The target is a ribbon-helix-helix domain-containing protein from Rhodospirillales, possibly one domain of a longer chain. Its modelled binding site spans helices and a short loop, and the binder is a nanobody of 114 residues.

Target sequence: MSSKEKSGLVSRNVTIGAHRTSIRLEPDMWNALRDICRREHVTIHDIATVVSVRKASGSSLPAAMRVFVMAYFRMAATEEGHSLAGHGPGGAYMFSLAEKRSEEQDNADFAPLGGNEKLSARK

Starting nanobody: QVQLVESGGGLVQAEGSLRLSCLVSGDGVRIVIAGWYRQAPGKQREFVARILLSVFKEYADSVRGRFTISKDNSKKTLYLQMGSLQPEDTAVYYCRLLYRGDYWGQGTQVTVSS

The two are predicted to dock like this:
């Protein structure tokens, strides 16, 4: 860790081809990368190589690694998953529809709605 | 030791289809970064398609929309589904794997006749 940053970044070495380099990322980023490695049955060096091959020539490897983590999990996100995690106003939109078995209400979409009683203000 | 063996090439009429296979052998080997290249007579070898992890697929502009790369890790096999084939696609097709080294197959001939 840098002495200038109290908590921030953890440095780890990765190998890309024949080159060894150091990457500084937040602990939660390292945890996410570890999870990806487990799911994909690859090493952190494999991930770094993939990210290095794909990144824009002007972007840094740490920045590209963070974007990769975000993109990886975002591609797996579903409305059901958001609902189970309690995302959105008033909880899970899809589970609001499932719970409508006791009431006739529909809610939708990206835009926050004023109240969850009736639909269709804005999406 | 890692070895790559291509198969599935042959003679096909224009607008036809072929599926190439690349069997990857070697203890512990996994298909992480792998792809297909091709070389027509008298030309330089050129990139066709690659797959990175299970999710990123990249194609040369000349084949985008006509070719599809895929893999099956349980069979240790990389595939190239080629559709809407044209005489310009005639070449030797090579499988490539980056796995702690840079490995190439010996190639399979694809010939597209009009």

Residues are numbered sequentially along each chain, without an antibody numbering scheme. Nothing here is measured in a lab: both the structures and the effects of mutations are computed predictions. Each trial mutates the parent sequence, the best design so far, and is compared with it.

The binder's Arg30, in CDR1, forms a salt bridge with target Asp46 and a hydrogen bond to the backbone of target His41, while its Ile33 rests on target Thr49 and Val50. Is the target predicted to be bound less tightly after R30Q and I33S?

Result: Yes, less tightly, by prediction. The nanobody can no longer be placed reliably. Losing the charge pair, the hydrophobic contact or both could be responsible.

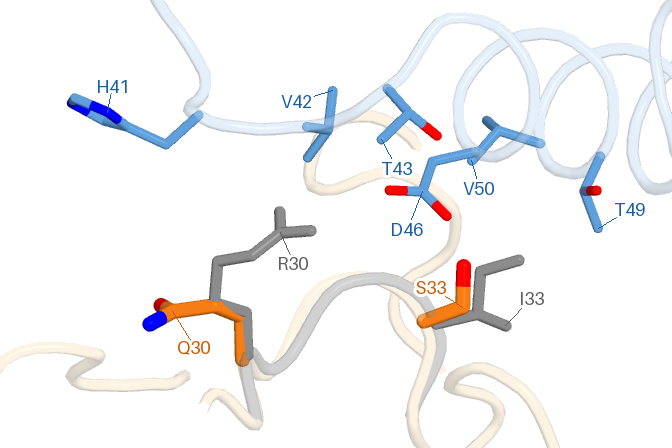
R30Q and I33S laid onto the parent's pose near target His41, Asp46, Thr49 and Val50, with old side chains gray, new ones orange and target residues blue. These views use one predicted model apiece and draw its polar contacts as dashes; only those that persist from model to model count as bonds in the text.

In CDR2, the binder's Arg50 grazes target Val53, and its Ser54 hydrogen-bonds to target Glu40. Can R50I with S54H be regarded as beneficial for modelled engagement of the target?

Result: No, the pair is predicted to be detrimental, and the binding geometry becomes uncertain. Histidine may be too bulky to reproduce the serine's bond, though R50I could also contribute.

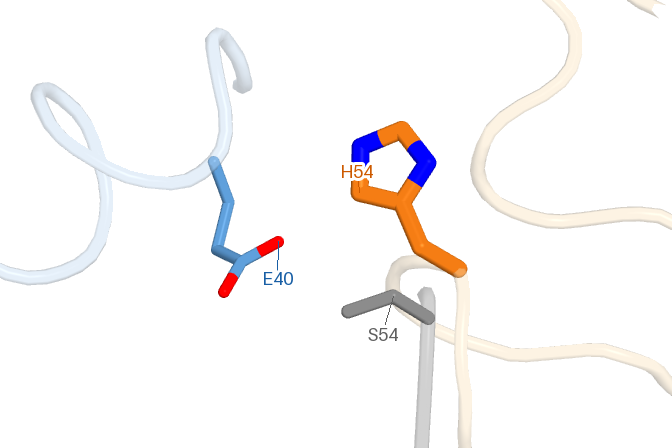
S54H beside target Glu40.

The binder's Phe56 lies against target Arg54 and Phe68, and its Glu58 forms a salt bridge with that same arginine. How is computed binding affected by F56H and E58M?

Result: Negatively, in the prediction, with no dependable arrangement of the complex. Histidine offers less hydrophobic surface and methionine has no charge, so both may loosen the hold on target Arg54.

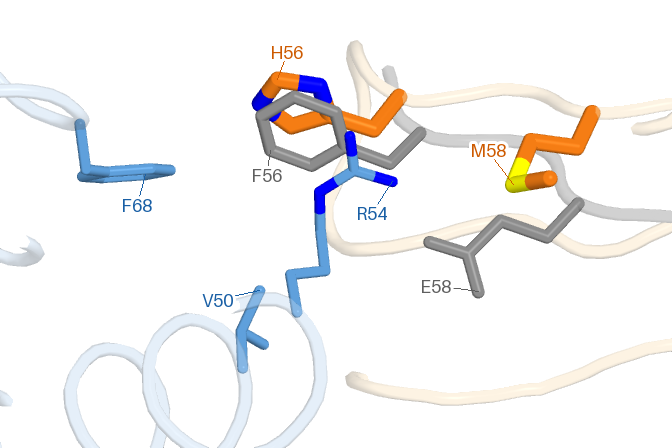
F56H and E58M with target Val50, Arg54 and Phe68.

Is the target expected to be bound less tightly after R30F and F56L, which replace the arginine paired with target Asp46 and the ring lying against target Arg54 and Phe68?

Result: Yes, weaker binding is predicted, and the new contacts cannot be assigned. Phenylalanine cannot form a salt bridge and leucine lacks a flat aromatic face, either of which might explain the decline.

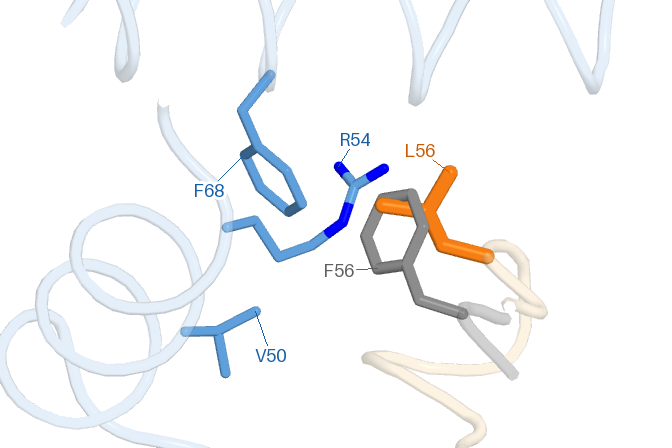
F56L with target Val50, Arg54 and Phe68.

The binder's Ile33 touches target Thr49 and Val50, and its Leu52 touches target Val50 and Arg54. Its Val29 and, in CDR3, Tyr99 have no consistent partner. Can V29I, I33L, L52Y and Y99R together be regarded as beneficial?

Result: No, they are inconsequential for predicted binding and are not kept. Binder Leu33 meets target Val50 and Val53, binder Tyr52 retains the leucine's contacts and hydrogen-bonds to target Arg54, and binder Arg99 forms a salt bridge with target Asp46. Binder Ile29 stays unengaged. These gains may be offset by lost packing of binder Leu53 with target Val50 and of binder Phe56 with target Arg54.

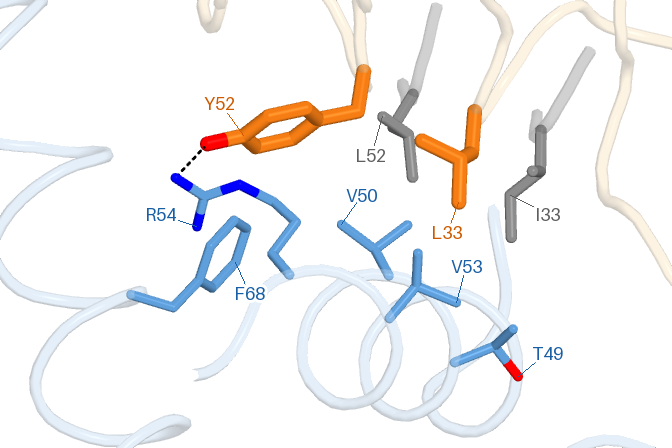
L52Y and I33L near target Thr49, Val50, Val53 and Arg54.

The binder's Leu53 sits in a hydrophobic patch made of target Val42, Ile47, Val50 and Phe68. Its Ile33, Leu52 and Phe56 between them cover target Thr49, Val50, Arg54 and Phe68. How is predicted binding affected by I33V, L52T, L53F and F56I?

Result: Negatively, according to the computation, which gives no trustworthy placement. Three side chains shrink while one grows, plausibly spoiling the fit, but no single mutation can be blamed.

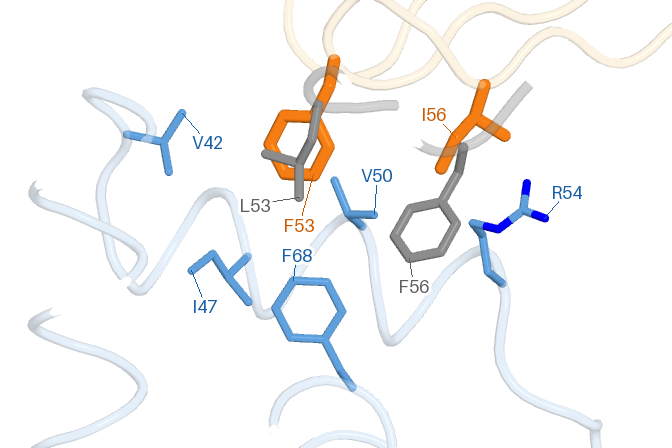
L53F and F56I with target Val42, Ile47, Val50, Arg54 and Phe68.

Is the target predicted to be bound less tightly after L52K and S54R, which replace the leucine against target Val50 and Arg54 and the serine bonded to target Glu40?

Result: Yes, a looser hold is expected, and the nanobody's position is unresolved. The lysine may be repelled by target Arg54. The new arginine could in principle pair with target Glu40, but may be too long for the serine's space.

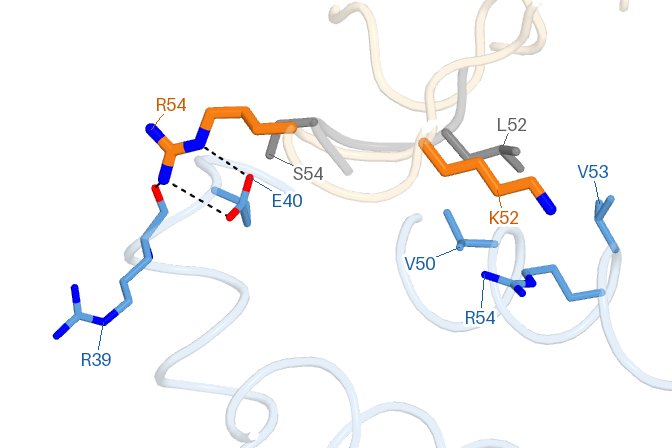
L52K and S54R near target Arg39, Glu40, Val50 and Arg54.

Can L53S, changing only the leucine among target Val42, Ile47, Val50 and Phe68, be regarded as beneficial for predicted engagement?

Result: No, it is computed to be detrimental, and no convincing complex emerges. A small polar serine probably leaves the hydrophobic patch poorly covered.

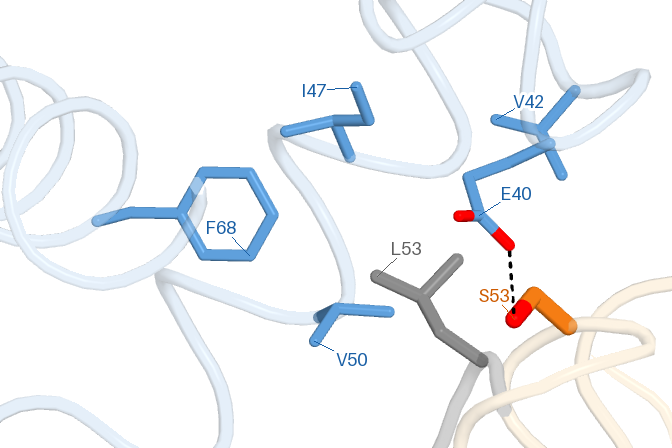
L53S among target Val42, Ile47, Val50 and Phe68.

The binder's Arg30 bonds with target His41 and Asp46, and its Val32 leans on target Val42 and Asp46. How is predicted binding affected by R30V and V32K?

Result: Negatively, as modelled, with the docking left in doubt. Moving the positive charge from binder position 30 to 32 does not seem to replace the salt bridge, and lysine may fit poorly where a compact valine sits.

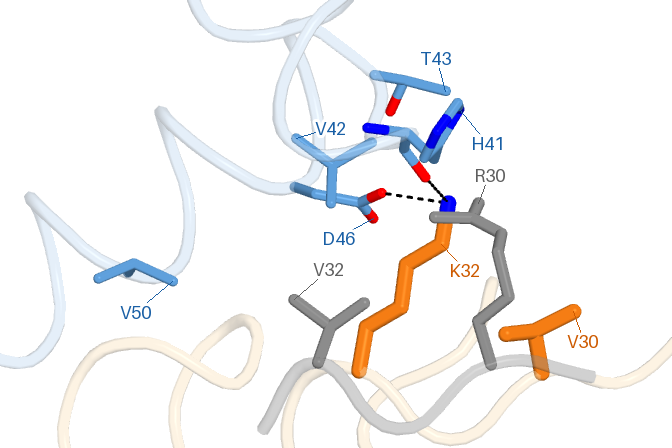
V32K and R30V near target His41, Val42, Thr43 and Asp46.

Is the target expected to be bound less tightly after L52E, which puts an acidic side chain in place of the leucine touching target Val50 and Arg54?

Result: No, more tightly, by prediction, and L52E enters the parent sequence. Binder Glu52 gives up target Val50 but stays against target Arg54 and forms a salt bridge with it. Elsewhere, binder Val55 reaches target Phe68, binder Lys71 pairs with target Glu40, and binder Asn73 hydrogen-bonds to that glutamate's backbone, while binder Ile33 leaves target Thr49. Charge complementarity is the likely reason, consistent with the decline in the trial that puts lysine here.

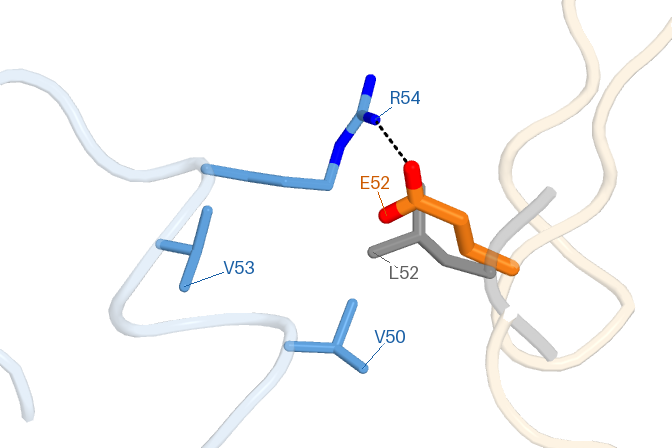
L52E with target Val50, Val53 and Arg54.

In the new parent sequence, binder Arg30 still forms its salt bridge with target Asp46. Can R30K be regarded as beneficial?

Result: No, it is predicted to be highly detrimental, and the nanobody has no well-defined position. Positive charge alone appears insufficient. Arginine's longer reach and its flat guanidinium group, which can donate several hydrogen bonds, may be what suits this spot.

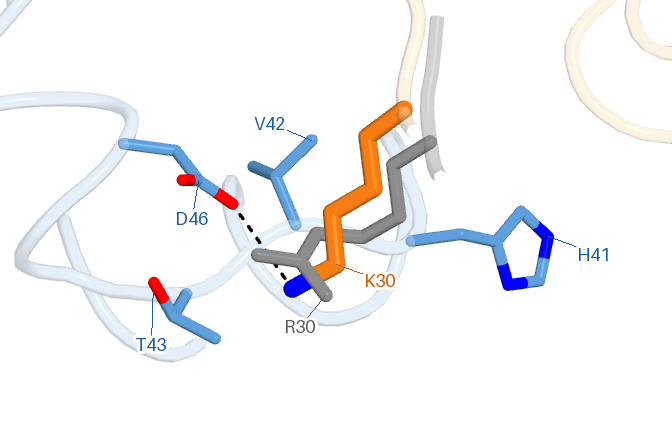
R30K near target His41, Val42, Thr43 and Asp46.

The binder's Val55 now touches target Phe68 and Tyr72. Its Tyr99 lies against target Asp46 and Thr49, hydrogen-bonding to the aspartate. How is modelled binding affected by V55L and Y99F?

Result: Negatively, in the prediction. Binder Leu55 keeps the valine's partners and adds target Ala71 and Met75, but binder Phe99 makes no lasting contact. Losing the tyrosine hydroxyl may outweigh the wider packing, although the leucine's own effect is not isolated.

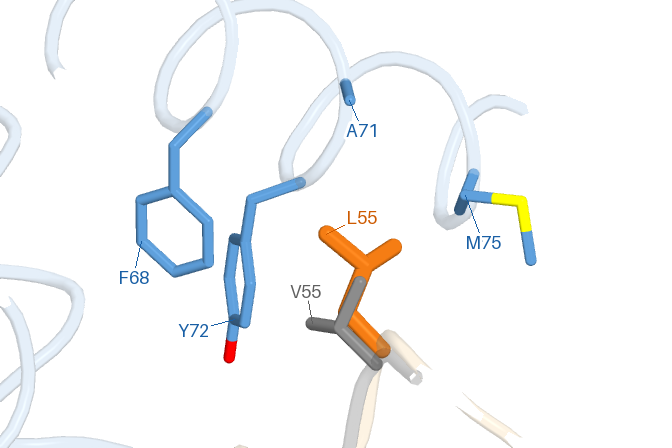
V55L with target Phe68, Ala71, Tyr72 and Met75.

Is the target predicted to be bound less tightly after R30P, which exchanges the arginine paired with target Asp46 for proline?

Result: Yes, the computed binding is weaker. Binder Pro30 settles against target His41 and Val42, and binder Glu52 picks up target Val50. However, binder Tyr99 loses target Asp46, and binder Asn73 loses target His41. Depriving the aspartate of both its salt bridge and its hydrogen bond probably costs more than the new packing returns.

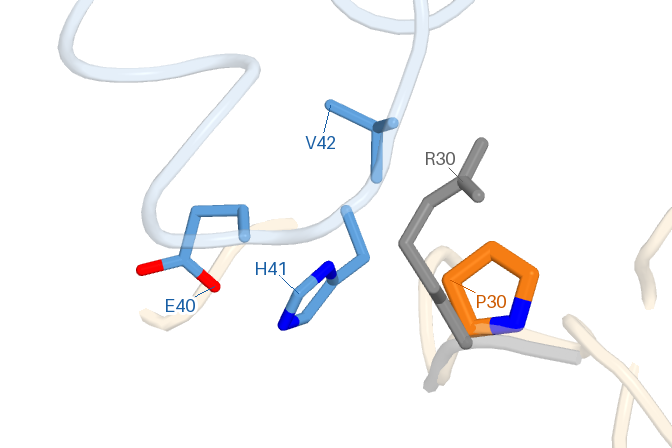
R30P near target Glu40, His41 and Val42, with the old binder laid onto the new pose.

Binder Leu53 remains in contact with target Val42, Ile47, Val50 and Phe68. Can L53H be regarded as beneficial for modelled engagement of the target?

Result: No, it is severely detrimental to predicted binding, leaving no credible placement. A rigid, polar ring likely suits this nonpolar patch badly. Taken with the serine trial, this suggests that bulk is no substitute for hydrophobic character and shape.

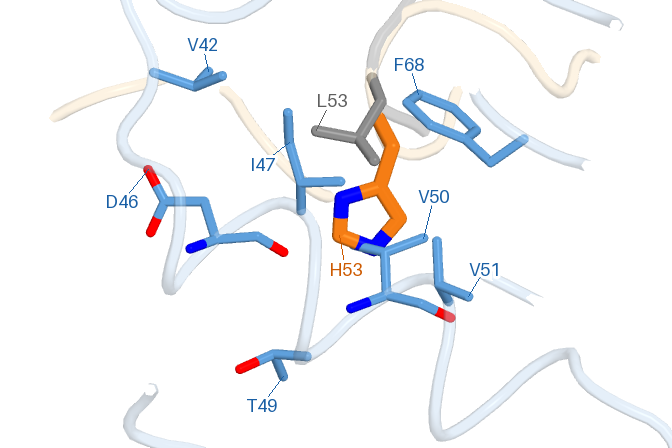
L53H laid onto the parent's pose among target Val42, Ile47, Val50 and Phe68.

How is predicted binding affected by Y99L, which replaces the tyrosine that touches target Thr49 and hydrogen-bonds to target Asp46?

Result: Negatively, as computed. Binder Leu99 finds no stable partner, just like phenylalanine before it. Neither side chain can donate a hydrogen bond, whereas tyrosine and arginine can, which may be what lets this position engage target Asp46.

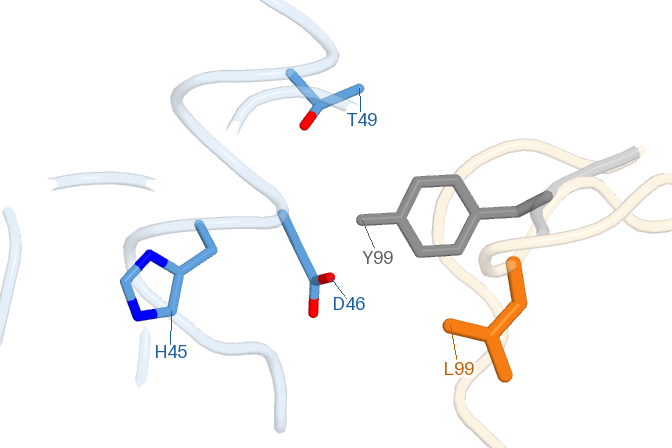
Y99L near target His45, Asp46 and Thr49.

The binder's Gly28, Ile31 and Leu98 make no consistent contact, while its Leu53 occupies the patch of target Val42, Ile47, Val50 and Phe68. Is the target expected to be bound less tightly after G28N, I31V, L53I and L98E?

Result: No, tighter binding is predicted, and all four join the parent sequence. Binder Ile53 trades target Val42 for Glu40 and keeps the rest of the patch. Binder Val31 just brushes target Val42, and binder Asn28 and Glu98 remain unengaged. Binder Glu52 gains target Val50, while binder Asn73 exchanges its bond to the target's Glu40 backbone for bonds to that side chain and to the backbone of target Arg39. Isoleucine plausibly preserves the hydrophobic fit, but the credit belongs to the group.

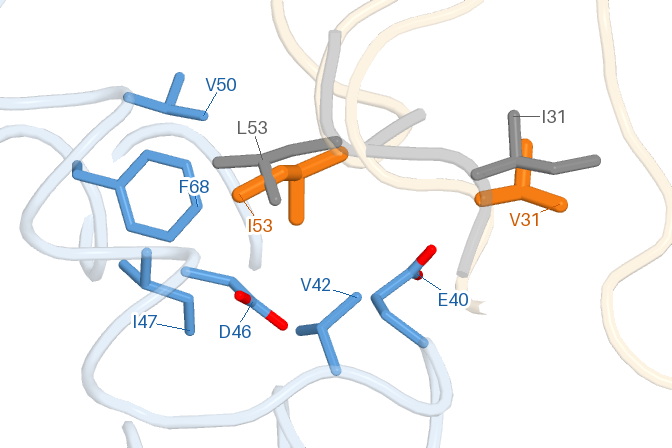
L53I and I31V near target Glu40, Val42, Ile47, Val50 and Phe68.

Neither Lys57 in the binder's CDR2 nor Gly101 in its CDR3 has a regular partner on the target. Can K57I with G101R be regarded as beneficial?

Result: Yes, the pair is predicted to be beneficial and is carried forward. The nanobody shifts on the target, yet neither new side chain makes a persistent contact, so the contacts do not explain the gain.

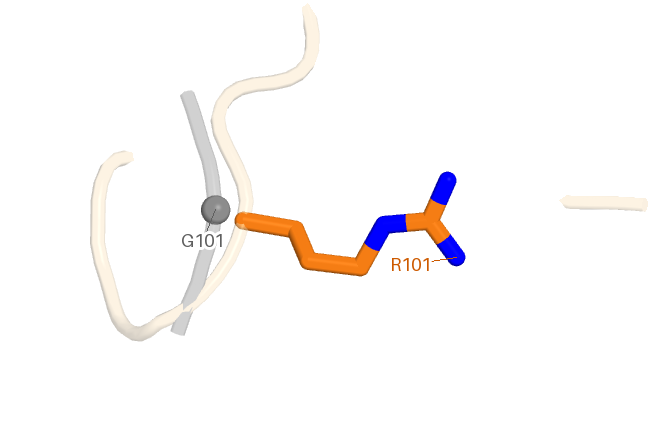
G101R, with no target residue close enough to be drawn.

How is computed binding affected by V55Q, which replaces the valine resting on target Phe68 and Tyr72?

Result: Negatively, by prediction. Binder Gln55 touches target Tyr72 and Met75, and the nanobody moves. Binder Ile53 loses target Phe68, binder Ser54 its bond to target Glu40, and binder Phe56 its contact with target Val50. In return, binder Arg30 lies against target Asp46 and binder Asn73 bonds to the backbone of target Glu40. The longer, polar side chain seems to unsettle neighbouring CDR2 contacts.

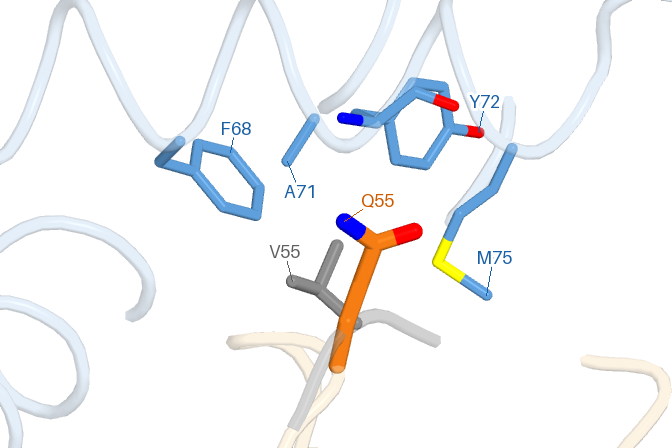
V55Q with target Phe68, Ala71, Tyr72 and Met75.

Binder Arg30 now touches target Thr43 as well as pairing with target Asp46. Is the target predicted to be bound less tightly after R30T?

Result: Yes, less tightly, as modelled. The nanobody shifts, binder Thr30 meets target Val42, and binder Arg100 forms a salt bridge with target Asp46. That replacement bridge apparently falls short, perhaps because binder Ile53 and Asn73 lose their packing with target Glu40, and binder Tyr99 with target Thr49.

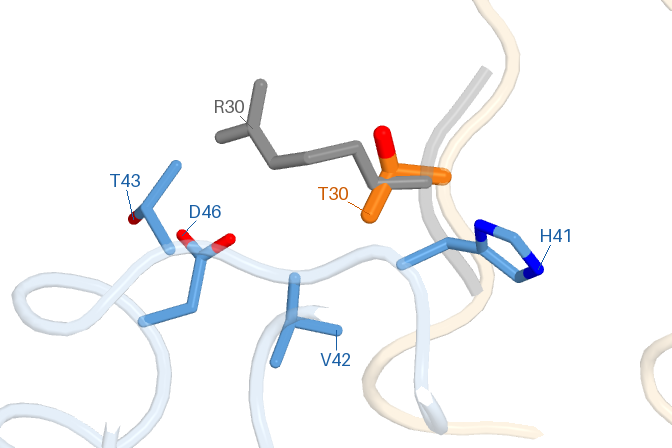
R30T near target His41, Val42, Thr43 and Asp46.

The best design overall carries G28N, I31V, L52E, L53I, K57I, L98E and G101R. It is predicted to bind far better than the starting nanobody, and its interface is modelled with confidence.

Final sequence: QVQLVESGGGLVQAEGSLRLSCLVSGDNVRVVIAGWYRQAPGKQREFVARIEISVFIEYADSVRGRFTISKDNSKKTLYLQMGSLQPEDTAVYYCRLEYRRDYWGQGTQVTVSS

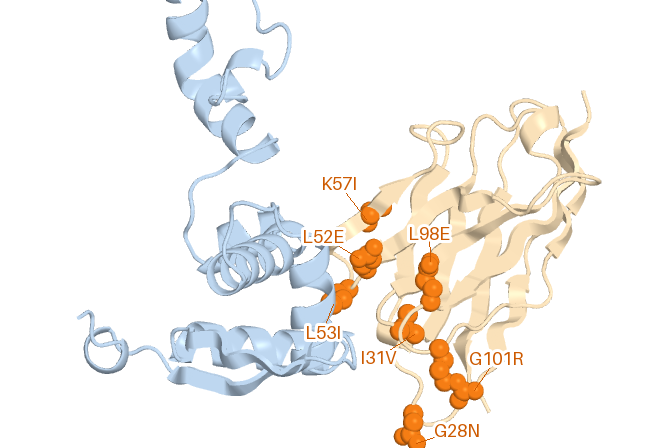
The whole final complex, with the target pale blue, the binder pale orange and the side chains that differ from the start as orange spheres.

What does this target want from a binder? The predictions favor a hydrophobic centre bordered by matched polar groups. Binder position 53 suits leucine or isoleucine against target Ile47, Val50 and Phe68. The binder's Val32, Ile33, Val55 and Phe56 extend that nonpolar surface, although only Val55 among them is tested alone.

At the edges, the favored design meets target Arg54 with acidic residues at binder positions 52 and 58, and target Asp46 with binder Arg30 and Tyr99. It engages target Glu40 through the binder's small Ser54 and its framework residues Lys71 and Asn73, the latter two never mutated in these trials.

The predictions argue against polar side chains at binder positions 53 and 55, and against purely hydrophobic ones at 99. Less certainly, since those mutations come in groups, they disfavor positive charge at 52, bulk at 54 and replacing the phenylalanine at 56. Most consistently, they favor keeping arginine at binder position 30, where even lysine is a poor substitute.